The target was a DUF5753 domain-containing protein from Actinomadura.

Target sequence: MTRRTDKKKAYWDKGDSLLAWTVIDEAVLARPVGGAEVMRKQLEHLLELATLSHVSLRVVPFSSGEHMGLDGSMQIFGLEDRDVAYSGALNGGRLIETPGEVRELSITSDRIGVKAASEEAAREIVEQYLERYT

Starting binder: MAPEIVDEDTGNELTLSLSEPNEDGLYTIELVVNGEPDPPVEIPRAAFVQIASSAILAPIQGLSFEQTVKLLKLMIESQRKKREAEKAAAAQ

Predicted complex (target, then binder):
Amino acid sequence: MTRRTDKKKAYWDKGDSLLAWTVIDEAVLARPVGGAEVMRKQLEHLLELATLSHVSLRVVPFSSGEHMGLDGSMQIFGLEDRDVAYSGALNGGRLIETPGEVRELSITSDRIGVKAASEEAAREIVEQYLERYT
Amino acid sequence: MAPEIVDEDTGNELTLSLSEPNEDGLYTIELVVNGEPDPPVEIPRAAFVQIASSAILAPIQGLSFEQTVKLLKLMIESQRKKREAEKAAAAQ
């Protein structure tokens, strides 16, 4: 029985921390909001998070050529008993707890993830931007 | 010493303190809002680091400090409820 709920229990039983599925648009990496030093520190932290077994990082590359409806980032956080979502936006974002809304965002995240770069390719893209800001 | 941070949206002064780990490797976290502490909670260090790191990725992830603290509280509450339910089921 390999449902999402079964995976959450396994992670908690191992003492792992918060489950996270994150999708970002490559444009987020390309725009040096806060300047090069701020971006460098943030990309270093992003790469550290991406090494965690309970974190999934995907990047929608410019080469995909699609507008995904993603204006920044989308994250699904897996708690022990429910999911919580975050939808980023330029003027701030929303932390979403309502089960119906979380489900809709999870479906959207899955659709975007099918077209996103692999997790390994995503880390390579982030590393390329990190070097540009160093 | 716990760092003191001001939430610019509300003006609240927020302090997080982290105790030394207990015998199970769990850290006790206490959030203090304007000098009034919430009840302390225990979490693995990796969970705290992940939540705190999310807050400092604001241009990429967008969570405010207050949203990050709320997410931490939700995670801790969920973990506590799950453990209580497991204890109750085992006692039946």

All structures and outcomes here come from computed predictions of the interface, and none was measured.

The first variant carried S78L. In the binder's second helix, S78 lay against the target's L79 and hydrogen-bonded to the backbone of target E80. With leucine there, affinity was predicted to fall. The variant could not be placed on the target with confidence, which suggests that this spot favors a small, polar side chain.

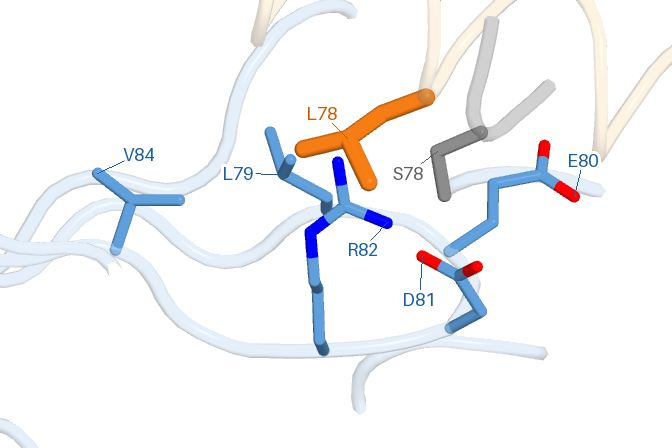
S78L laid onto the parent's pose, with the old side chain in gray, the new one in orange and target residues, including L79 and E80, in blue. These views use one predicted model apiece and draw its polar contacts as dashes; the text goes by what most predictions agree on, which may be fewer bonds.

A47Q changed an alanine in the binder's first helix that only grazed the target's S17. In this binder, the mutation reduced predicted binding. No reliable pose emerged, and so faint an original contact does little to explain why.

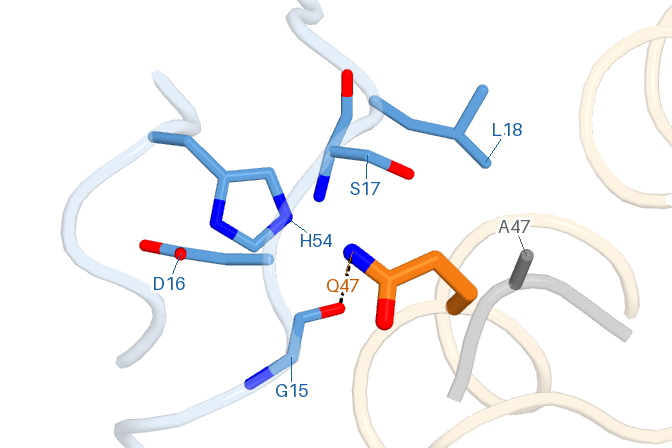
A47Q beside target D16, S17 and L18.

L63R fell in the loop between the two helices, where leucine rested on the target's Y86 and made a backbone hydrogen bond to it. Upon this mutation, the complex was predicted to form far more readily. Arginine kept both contacts and added a hydrogen bond to target Q75, while binder I60 gained a backbone hydrogen bond to target Q42. Arginine's long stem can stand in for leucine against an aromatic ring, and its polar tip probably supplied the extra grip. This variant became the parent sequence.

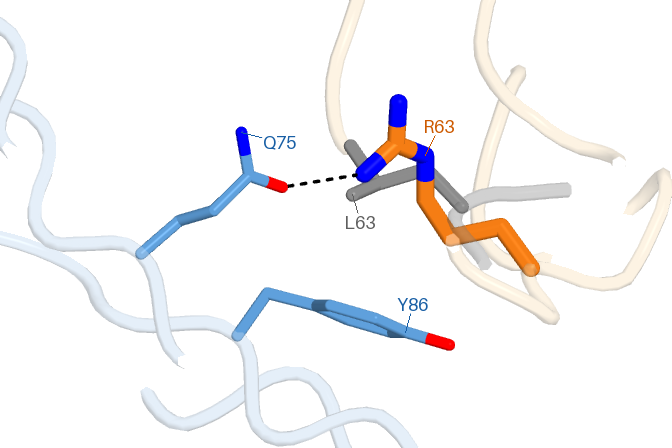
L63R with target Q75 and Y86.

Next came V49F, at a first-helix valine that touched the target's E48. The computed verdict was stabilizing for binding. Phenylalanine reached target W12, H45 and L49 as well as E48, and binder R45 also came to rest on target W12. The larger ring likely covered aromatic and greasy surface that valine left open. V49F joined L63R in the parent sequence.

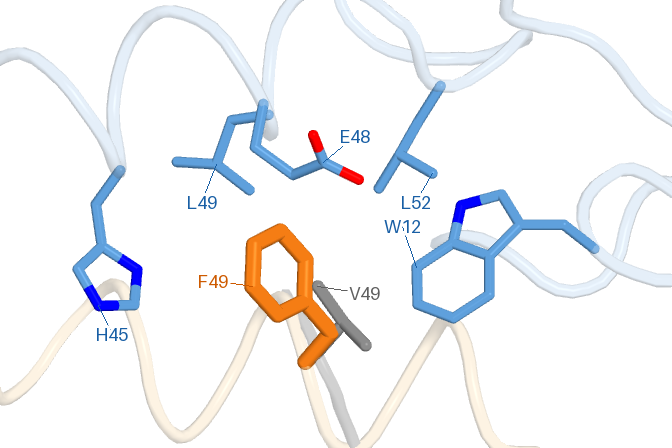
V49F among target W12, H45, E48 and L49.

A58S replaced a first-helix alanine that just brushed the target's Q42. With serine in its place, affinity was expected to rise. Serine brushed Q42 just as lightly, so the contacts do not account for the gain. The mutation was kept, and the parent sequence now carried V49F/A58S/L63R.

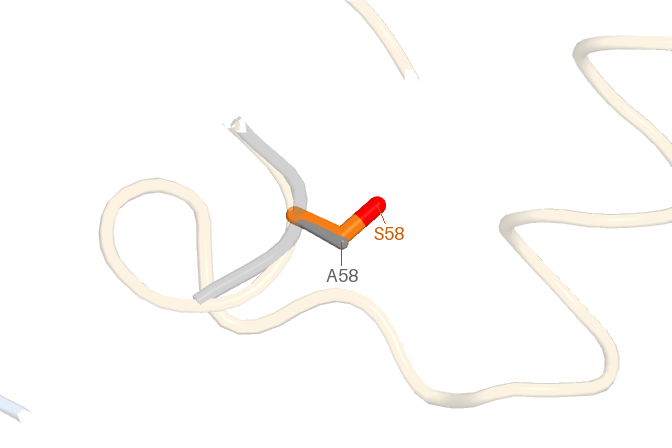
A58S, with no target residue near enough to be drawn.

P59N altered the neighboring proline, which sat against the target's Q42. This mutation sharply reduced modelled binding. Asparagine only skimmed target V33, V38 and Q42, and the binder shifted, gaining some contacts but losing those to target D16 and E48. Proline's rigid ring may set the local backbone shape that seats this helix.

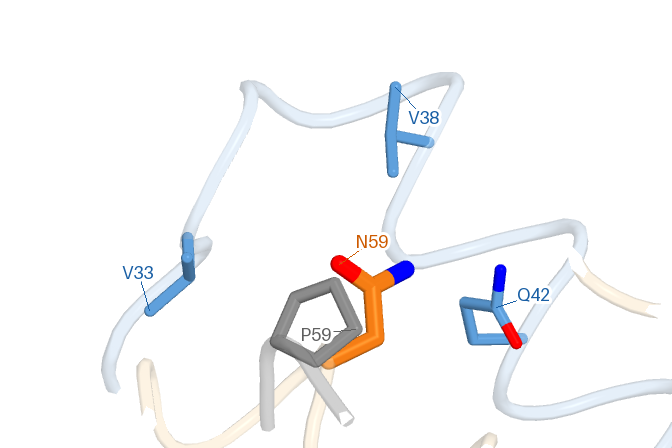
P59N near target V33, V38 and Q42.

P44E changed the proline just ahead of the first helix, which touched the target's D16. The predicted complex then formed less readily. Glutamate brought a negative charge close to that aspartate, and binder A46 lost its own contact with D16. Repulsion between like charges is the likely cause.

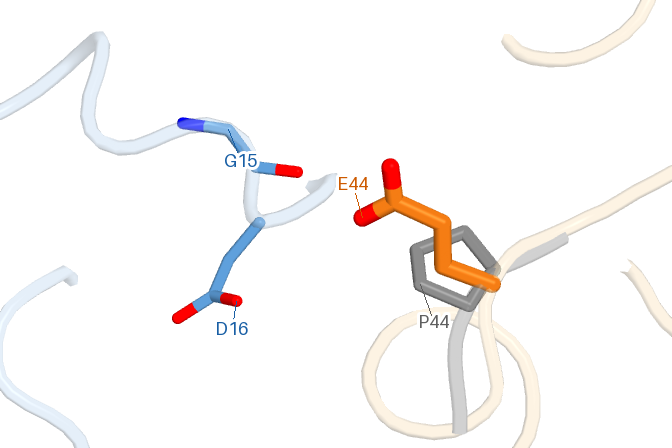
P44E beside target G15 and D16.

Q50I replaced a first-helix glutamine that hydrogen-bonded to the backbone of the target's L18 and lay against target L18, L49 and L52. The change was computed to be destabilizing for binding. Isoleucine touched target L18 and V55 but could not make the hydrogen bond. Even among leucines, a backbone group seems to need its polar partner.

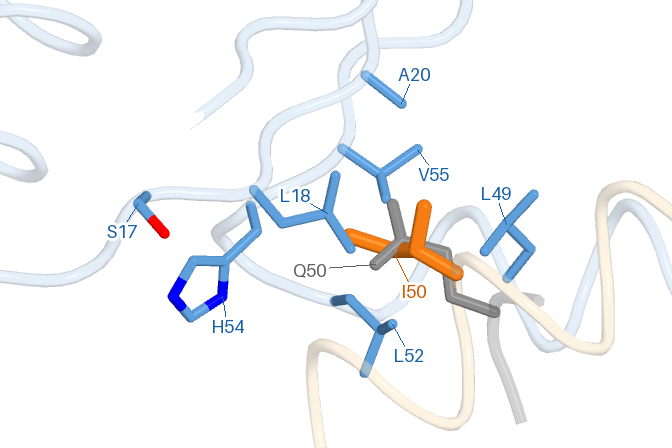
Q50I among target L18, L49, L52 and V55.

P59Q returned to the binder proline resting on the target's Q42. With glutamine there, affinity was predicted to fall steeply. The new side chain kept the contact and added a hydrogen bond to Q42, yet the binder shifted again and lost its contacts with target D16 and E48. Both amides disturbed the pose, which points to proline's shape mattering more than an added bond.

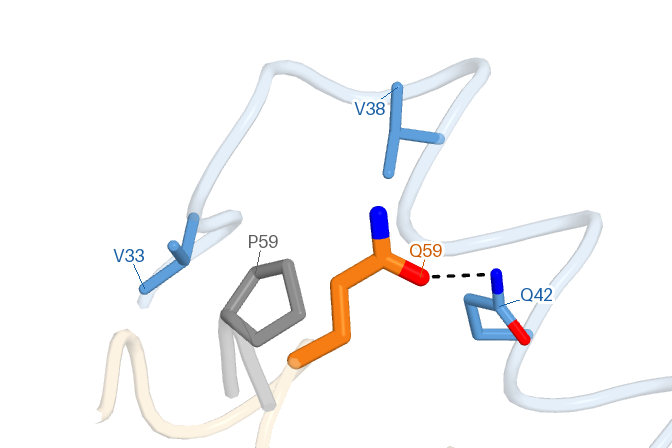
P59Q near target V33, V38 and Q42.

L57H changed a first-helix leucine nestled against the target's Q42 and L46. In this binder, it greatly reduced predicted binding. Histidine hydrogen-bonded to the backbone of both residues and touched target H45, but binder S53 lost its packing against H45 and binder I56 its contact with target K41. A flat, polar ring probably fits this site less well than leucine.

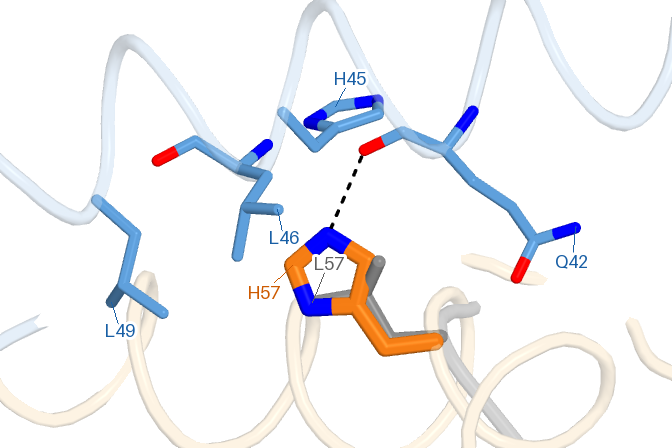
L57H with target Q42, H45 and L46.

S78T revisited the binder serine that touched the target's L79 and bonded to the backbone of target E80. Upon this mutation, the modelled complex formed far less readily. No dependable pose was found, although threonine keeps a hydroxyl. Taken with the leucine variant, this suggests there is little room here, even for one more methyl group.

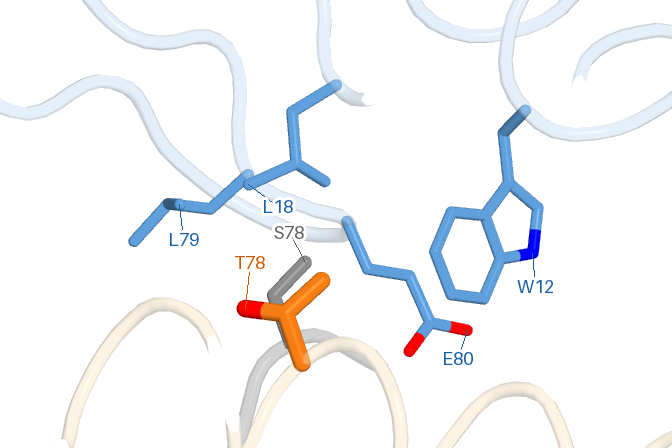
S78T near target L18, L79 and E80.

S53L replaced a first-helix serine that hydrogen-bonded to the target's H45 and sat against both H45 and target L49. The prediction was strongly destabilizing for binding. The binder's placement became uncertain. Leucine removes the hydroxyl and adds bulk where two helices meet, and either could be responsible.

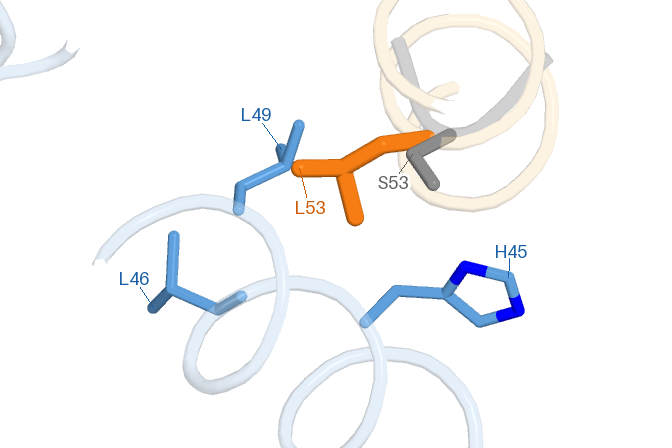
S53L laid onto the parent's pose, with target H45, L46 and L49.

K81F changed a second-helix lysine that lay along the target's E80 and D81 and formed a salt bridge with D81. With phenylalanine there, affinity was expected to drop sharply. The binder took up a different pose, in which the ring found no lasting contact with the target. This acidic loop appears to favor a positive partner.

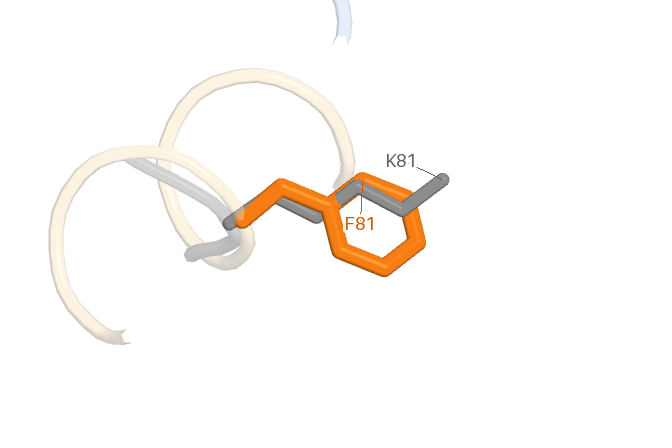
K81F with the parent binder laid onto the new pose and no target residue near enough to be drawn.

Q67W replaced a second-helix glutamine that hydrogen-bonded to the backbone of the target's G93. The mutation greatly weakened computed binding. No trustworthy pose remained, perhaps because a bulky, rigid indole cannot reach that backbone as a slim, flexible amide does.

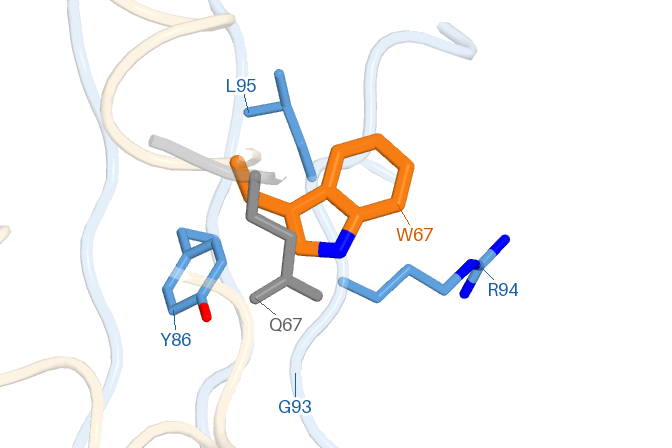
Q67W near target Y86, G93, R94 and L95.

L57K was another change to the binder leucine lying against the target's Q42 and L46. The complex was predicted to form much less readily. Lysine made a backbone hydrogen bond to Q42 but gave up leucine's packing, and the bonds from binder I60 to target Q42 and from binder Q61 to target S73 disappeared. Together with the histidine variant, this argues for a nonpolar side chain here.

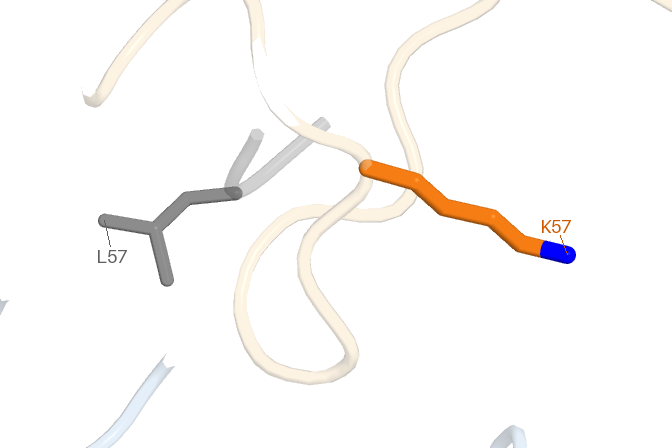
L57K with the parent binder laid onto the new pose and no target residue near enough to be drawn.

L71M changed a second-helix leucine that leaned on the target's F77. The computed verdict was strongly destabilizing for binding. The variant had no convincing pose. Methionine is also hydrophobic, so leucine's compact, branched shape may be what counts, though no new contacts were available to confirm it.

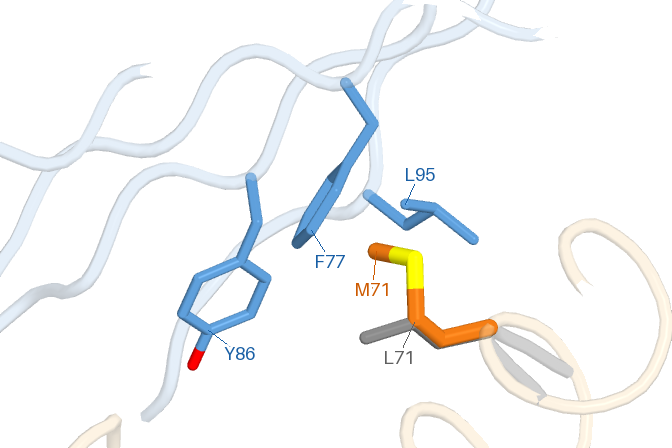
L71M near target F77, Y86 and L95.

Q61E altered the glutamine at the end of the first helix, which hydrogen-bonded to the target's S73 and made a backbone hydrogen bond to target Y86. With glutamate there, predicted affinity fell a long way. The new side chain still bonded to S73 and touched target V28, but the Y86 bond was lost and the binder shifted. Glutamate is nearly the same shape as glutamine, so its charge, or its inability to donate a hydrogen bond, is the probable cause.

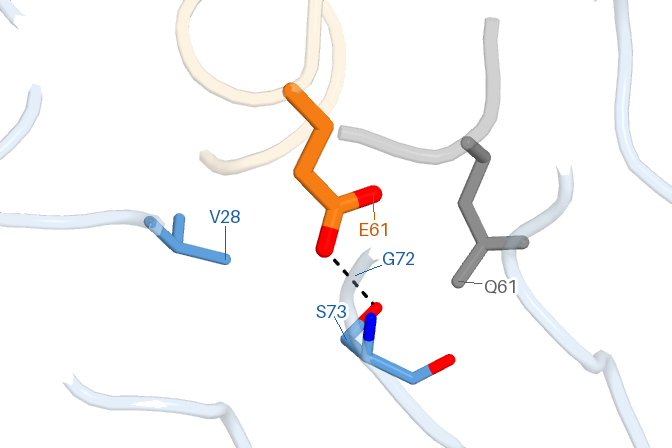
Q61E with target V28, G72 and S73.

The best design was therefore V49F/A58S/L63R, which had a confidently modelled interface and was predicted to bind far better than the starting binder.

Final binder: MAPEIVDEDTGNELTLSLSEPNEDGLYTIELVVNGEPDPPVEIPRAAFFQIASSAILSPIQGRSFEQTVKLLKLMIESQRKKREAEKAAAAQ

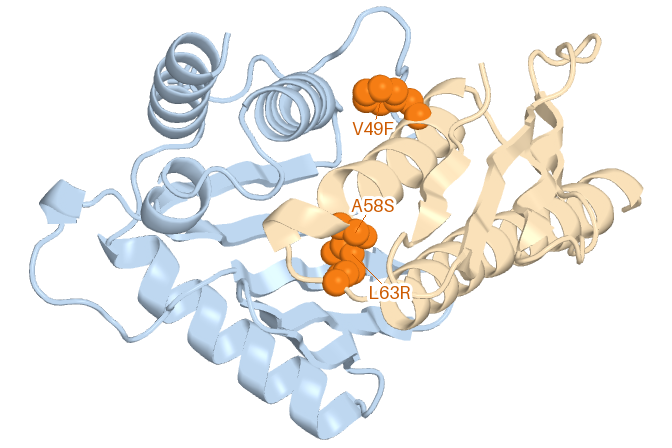
The final complex, with the target in pale blue, the binder in pale orange and the mutated side chains as orange spheres.

Against this target, the predictions favor two helices joined by a loop that hydrogen-bonds through its backbone to the target's Y86. In that loop, arginine suits binder position 63, where it can lie on Y86 and reach target Q75. On the first helix, they favor an aromatic ring at 49 for the patch around target W12 and H45, leucine at 57 against target L46, and proline at 59. Serine is preferred to alanine at 58, for reasons that remain unclear. On the second helix, they favor leucine at 71 against target F77 and a positive charge at 81 facing target D81.

The polar contacts look just as particular: neutral glutamines at binder positions 50, 61 and 67 for target L18, S73 and G93, and small serines at 53 and 78 for target H45 and E80. The predictions argue against extra bulk at 47, 53, 67 or 78, a negative charge at 44 or 61, and trading the leucine at 57 or the proline at 59 for a polar side chain, even one that adds hydrogen bonds.